The target is an ACT domain-containing protein from Jiangella.

Target sequence: MGAFTVVFDNRPGRLAQLCEVMAARGVNLVICGVAHGETGTIAFIADDETAARTALQDSDLPATERPSLTVRLKNAPGAGAAMFRRLADNGVNVEVFLPVRVSDTQFMAVLCVDDDEAARSVLGSQIAG

Starting binder: MPKTAEELYEELKPRLLEAIKKGKSIFVVFDQKGGDLAIYLFDLNTMVLEILFESEDNSATLEDFAYLNTQISELVKEN

Here is the predicted structure of the unmutated complex.
Amino acid sequence: MGAFTVVFDNRPGRLAQLCEVMAARGVNLVICGVAHGETGTIAFIADDETAARTALQDSDLPATERPSLTVRLKNAPGAGAAMFRRLADNGVNVEVFLPVRVSDTQFMAVLCVDDDEAARSVLGSQIAG
Amino acid sequence: MPKTAEELYEELKPRLLEAIKKGKSIFVVFDQKGGDLAIYLFDLNTMVLEILFESEDNSATLEDFAYLNTQISELVKEN
């Protein structure tokens, strides 16, 4: 449904704080860290989005909630590139890519895009949810 | 897996360094409800995900995720 991003920028303990405030409210996350370059990015989806939003607001954690969609792709050269090309050709930027289920042959990923309606129109049957 | 997050990181570190040298992105993914943690390598040229590690015993924790994510992020910054 929605996805959240948190940027770490030299404030140690932010990830631990995030985990603690969500656990205190019984919110389950699928959470991903991406390591590339100097800034760590955390993205997550929550099973109770309202509770997660309230927890973030109450703790002053800097998070952006963005609409997301789940896609299913072949895990083979070319499949991901074709998807990203189709989105780019239609003016859609992918801001978050969160793999959630991966096998040797396919994977599912949560995407956050800057134009959800356009992305859904372009991707059609690749949308899993 | 019965290894601690620290033991796992040290075991995987040579492969993580190789991936960094090749310019791959490293994803650490944690499904809190299932207690499942995975580490994937992503080749930006092919858009293929390689499974570096998947936990199998449903015992991974947020603390394990936090440790691995922090260590891998620092490794990338240093290399």

All structures and effects on binding described here come from computational prediction, not from measurement.

Step 1 makes K33T in a binder loop, where the lysine rests against target N28. The modelled interface is essentially unchanged, and the starting design remains the parent. Threonine only grazes N28, so the lysine's contact probably contributes little.

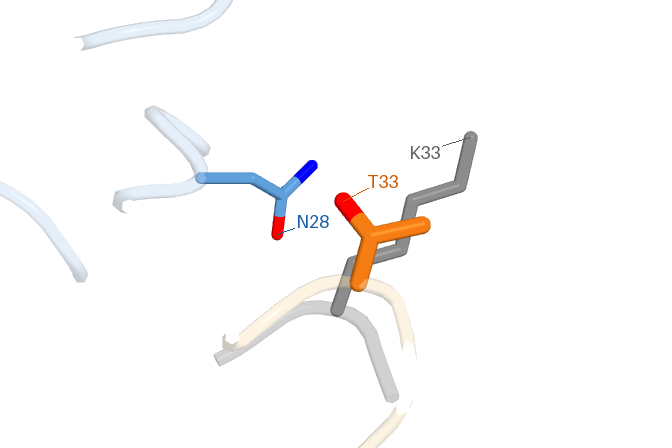
K33T beside target N28, with the old side chain in gray, the new one in orange and the target in blue. The close-ups each come from a single predicted structure, whose polar contacts are dashed; the text goes by what most predictions agree on, which may be fewer bonds.

Step 2, S25P, replaces a loop serine just before the binder's first strand, in faint contact with target A35 and H36. The predicted effect is positive, and this variant becomes the parent. Proline sits against H36, and its ring may also steady the backbone leading into the strand that pairs with the target.

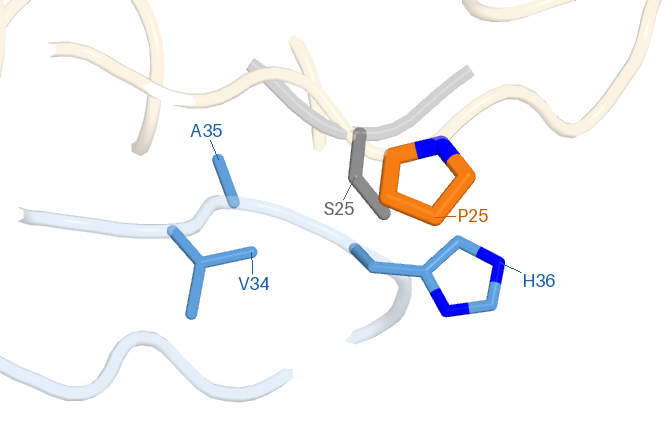
S25P with target V34, A35 and H36.

Step 3 tries L49F in the binder's third strand. The leucine touches target P99, V102 and F107, and its backbone hydrogen-bonds to target N75. The predicted effect is neutral, so leucine stays. Phenylalanine keeps these contacts and reaches target F97, but binder F27 loses its own contact with F97, an exchange that may cancel out.

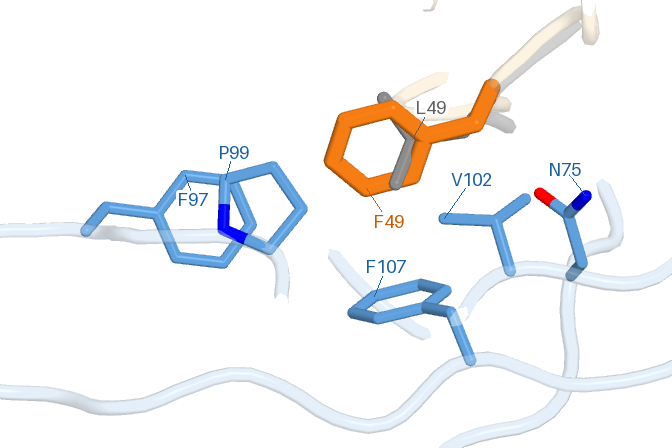
L49F among target N75, F97, P99, V102 and F107.

In step 4, L62A shortens a residue of the binder's second helix that lies against target L15 and C19. The modelled interface improves, and the mutation is carried forward. Alanine retains the C19 contact, and binder Q32 now meets C19 too. However, Q32 loses a hydrogen bond to the target L29 backbone, binder F65 leaves L15, and binder E63 approaches the like charge of target E20. A smaller side chain may let the helix settle more comfortably, though these mixed changes do not clearly explain the gain.

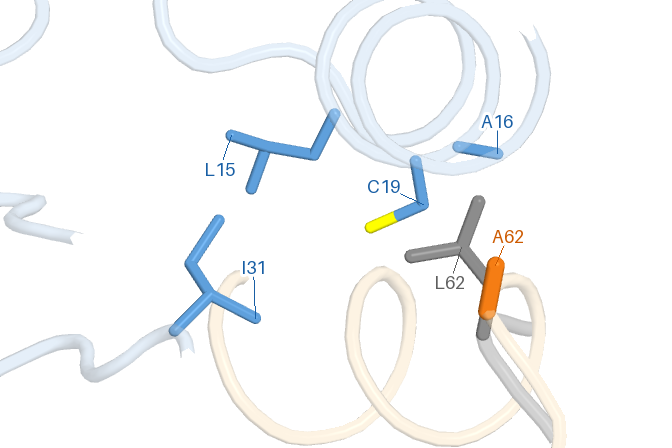
L62A with target L15, A16, C19 and I31.

Step 5, D36K, reverses a charge in the binder's second strand, at a position with no stable target contact. The modelled interface neither improves nor deteriorates, and the parent is retained. Lysine also finds no steady partner, which probably explains the indifference, although binder Q32 picks up contact with target L29.

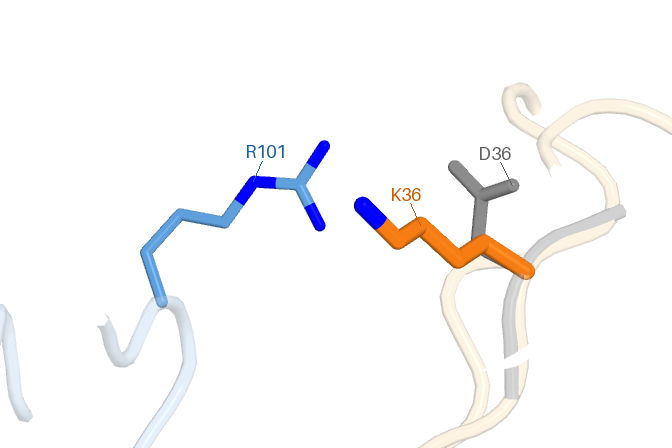
D36K with target R101.

Step 6 introduces F65W in the binder's second helix, where phenylalanine touches target I31. There is no appreciable predicted effect, and the mutation is set aside. Tryptophan spans target L15, C19, I31 and I42, while binder Q32 trades target C19 for L29. There appears to be room for the larger ring, but no evident reward for filling it.

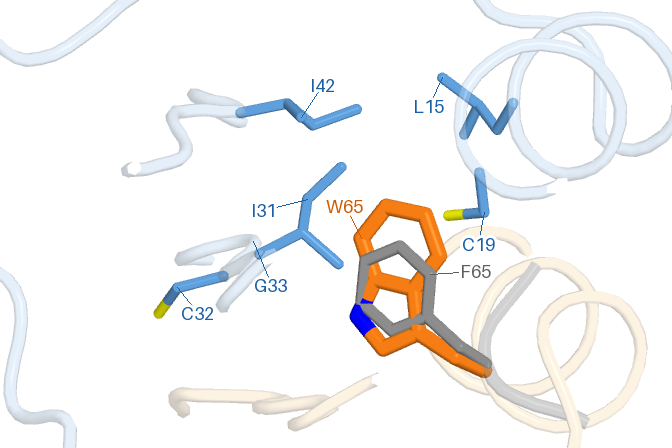
F65W with target L15, C19, I31 and I42.

Step 7 combines L49E+E54L+K77F. Binder L49 lies on target P99, V102 and F107, whereas E54 in the third strand only brushes target V102, and K77 in the second helix skims target G37 and E38. The modelled interface deteriorates sharply, and none of the mutations is kept. E49 loses the hydrophobic packing and the backbone hydrogen bond to target N75, L54 remains marginal, and F77 meets target T39. Binder T46, M47 and V48 also lose contacts, though V29 and F42 gain some. A charge on a hydrophobic patch is the likeliest cause, but this step does not isolate it.

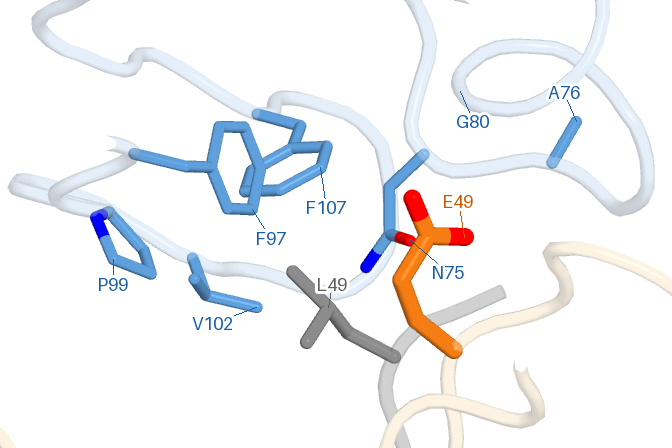
L49E with target N75, A76, G80, P99, V102 and F107.

Step 8 places N69E in the binder's second helix, where asparagine lightly touches target L15, G33 and I42. The modelled interface holds level, leaving the parent in place. Glutamate fits more closely against the same residues, but the cost of bringing a carboxylate into nonpolar surroundings may offset that.

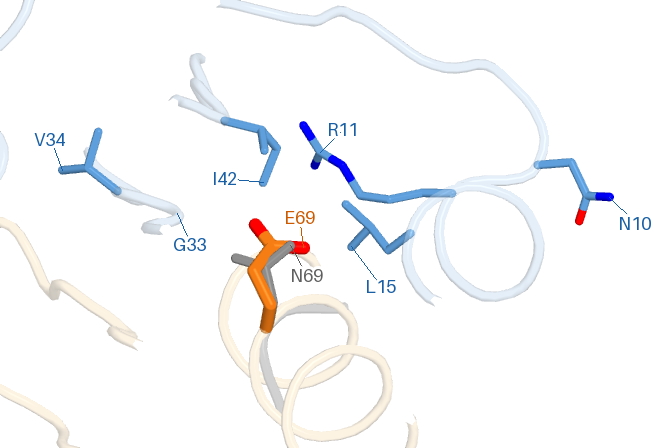
N69E with target N10, L15, G33 and I42.

Step 9, V29L, lengthens a side chain in the binder's first strand that contacts target C32. The predicted effect is negligible, and valine stays. Leucine adds target V30 and V100, and the backbone of binder G23 gains a hydrogen bond to target H36. Valine may already cover the surface that matters here.

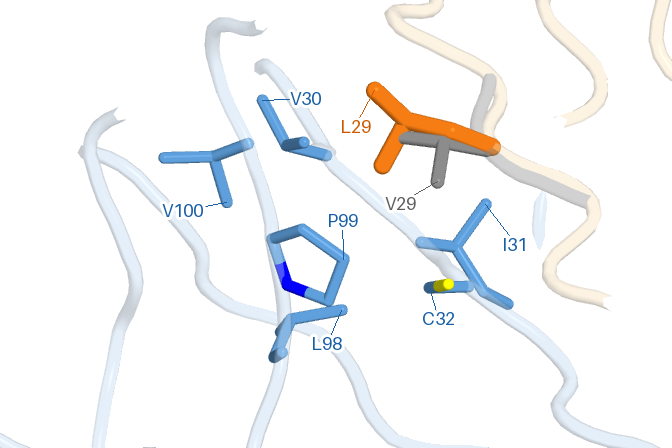
V29L with target V30, C32 and V100.

Step 10 makes L49T, replacing the binder leucine that covers target P99, V102 and F107. The predicted effect is negative, and the mutation is dropped. Threonine preserves the backbone hydrogen bond to target N75 but, within the patch, touches only V102. This suggests that the position needs a sizeable hydrophobic side chain as well as its backbone bond.

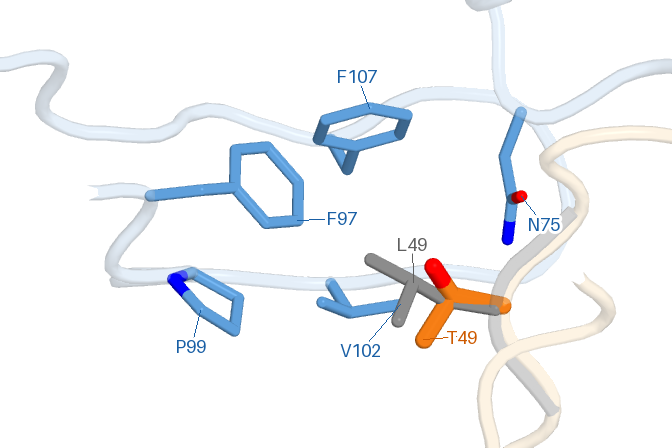
L49T among target N75, F97, P99, V102 and F107.

Step 11 combines G34D+L49F+S73Y. In the parent, loop residue G34 has no lasting target contact, L49 occupies its hydrophobic patch, and S73 in the second helix just reaches target A35. The modelled interface improves, and all three mutations pass into the new parent. D34 still has no partner, F49 again takes over target F97 from binder F27, and Y73 lies against target T39 and G40. Elsewhere, binder G23 hydrogen-bonds to target H36, and binder Q32 and A66 gain contact with target L29 and A16, respectively. Since L49F alone is neutral in an earlier parent, the tyrosine is a plausible contributor, but D34 or the combination could also be responsible.

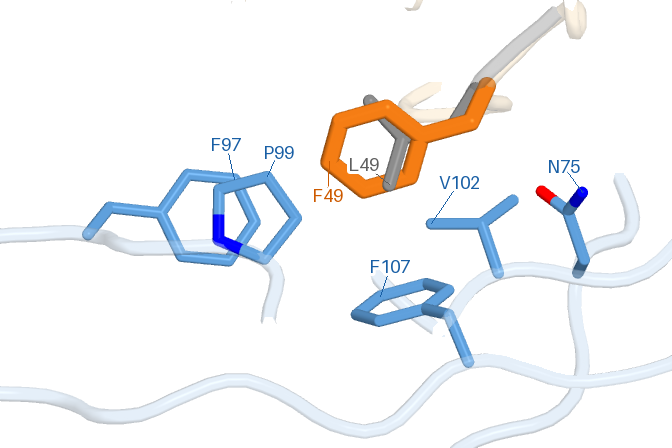
L49F, from the combined mutant, with target N75, F97, P99, V102 and F107.

In step 12, T46L changes a binder loop residue that leans on target P77. The modelled interface is much the same, so threonine is retained. Leucine touches the same proline and nothing new, apparently leaving its extra hydrophobic surface unused.

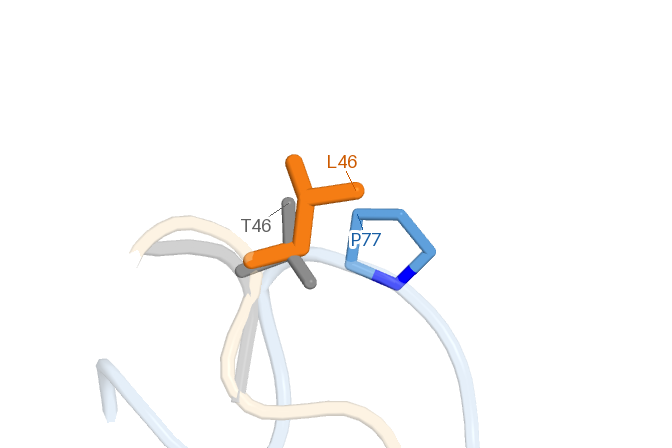
T46L beside target P77.

Step 13 makes D31W at the end of the binder's first strand, where aspartate contacts target V30. The predicted effect is strongly negative, and the parent stands. The binder can no longer be placed reliably on the target, so there are no new contacts to interpret. One possibility is that the bulky indole disrupts the neighbouring strand pairing.

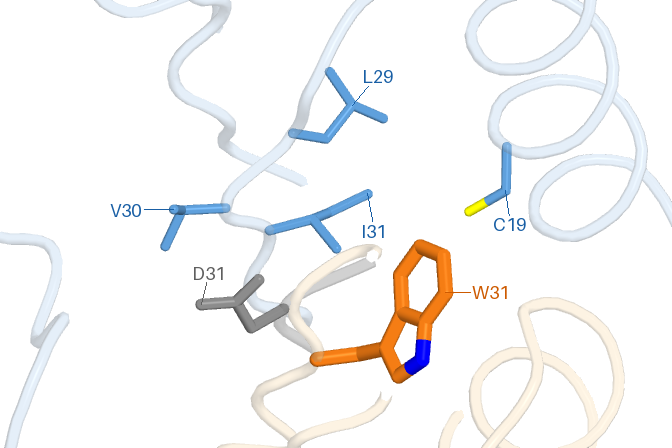
D31W with target C19, L29, V30 and I31.

Step 14, V76E, alters a residue late in the binder's second helix that nestles against target A35, H36 and G37. The modelled interface deteriorates, and valine stays. Glutamate keeps those contacts and adds a hydrogen bond to the G37 backbone, but hydrogen bonds are lost from binder Q32 to the target C19 backbone and from binder N69 to target N10. The local bond may not repay those losses or the partial burial of a charge.

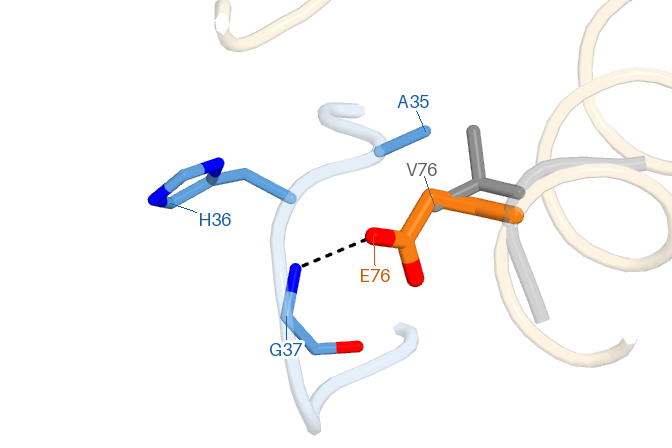
V76E with target A35, H36 and G37.

Step 15 tries P25K at the binder proline resting on target H36. Its predicted effect is negative, so proline is kept. Lysine touches target V34 as well as H36, and binder F27 regains target F97, while binder T46 loses target P77. With both serine and lysine ranking below proline, backbone restraint seems more useful here than reach.

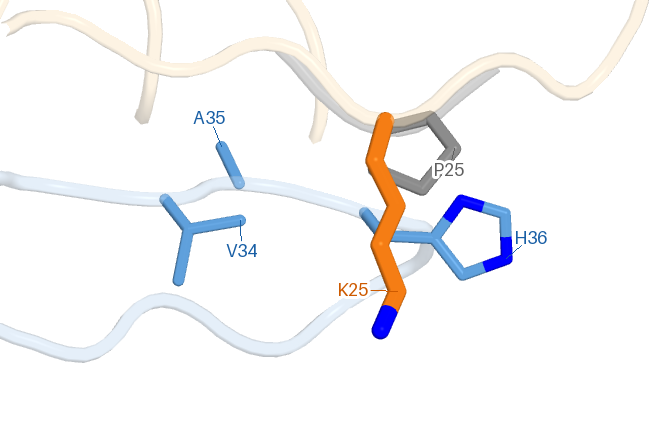
P25K with target V34, A35 and H36.

Step 16, F65Y, adds a hydroxyl to the binder ring that contacts target I31. The modelled interface deteriorates, and the mutation is discarded. Tyrosine keeps I31 and hydrogen-bonds to the target G33 backbone, while binder Y73 loses target T39. Because tryptophan is tolerated, size alone is an unlikely cause. The hydroxyl may be costly to bury beside the paired strands, or may nudge the helix.

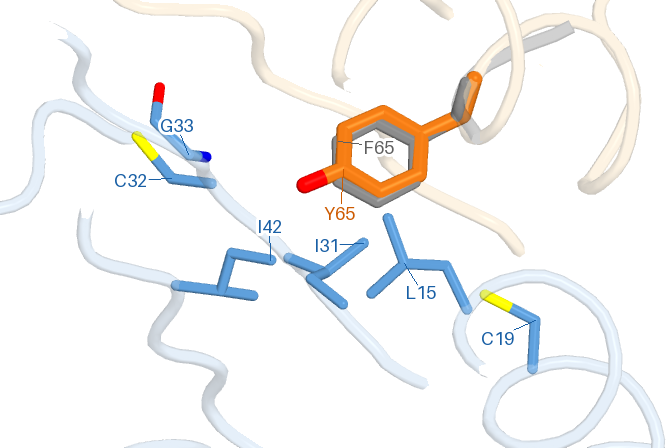
F65Y with target L15, I31, G33 and I42.

Step 17 makes V48K in the binder's third strand, where valine lies along target N75, A76 and P77. The predicted effect is neutral, and the parent is unchanged. Lysine holds the same contacts, probably through its aliphatic stem. Binder T46 gains a backbone hydrogen bond with target G78, while binder Q32 loses its bond to the target V27 backbone.

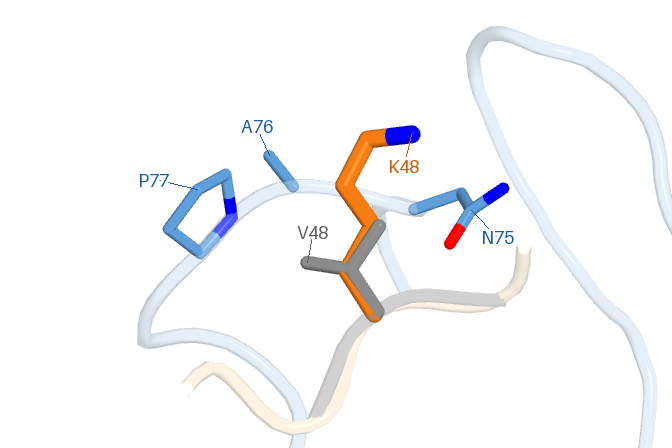
V48K with target N75, A76 and P77.

The best design overall is the parent from step 11, carrying S25P+G34D+L49F+L62A+S73Y. Its interface is confidently predicted and ranks far above that of the starting binder.

Final binder: MPKTAEELYEELKPRLLEAIKKGKPIFVVFDQKDGDLAIYLFDLNTMVFEILFESEDNSATAEDFAYLNTQIYELVKEN

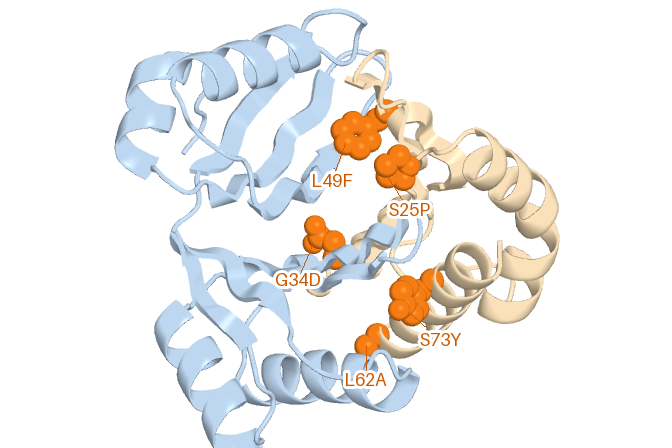
The final complex, with the target in pale blue, the binder in pale orange and side chains that differ from the start as orange spheres.

The predictions favor a binder that pairs a strand with the target's L29 to A35 segment, here through the backbones of binder I26, V28, F30 and Q32. Proline is preferred at binder position 25, just ahead of that strand. Binder position 49 needs a large hydrophobic side chain, leucine or phenylalanine, to cover target P99, V102 and F107, with binder F27, Y40, F42 and I51 contacting the same region. Along the binder's second helix, the predictions favor alanine over leucine at 62, phenylalanine or tryptophan at 65, and valine over glutamate at 76. Tyrosine at 73 is supported only as part of a combination.

The changes to avoid in the binder are threonine and probably glutamate at 49, tryptophan at 31, lysine at 25, tyrosine at 65 and glutamate at 76. Binder positions 29, 33, 36, 46, 48 and 69 each accept the one substitution tried without predicted gain. Added contacts alone are a poor guide on this target, since broader packing is often neutral and the new side-chain hydrogen bonds at 65 and 76 both accompany a poorer modelled interface.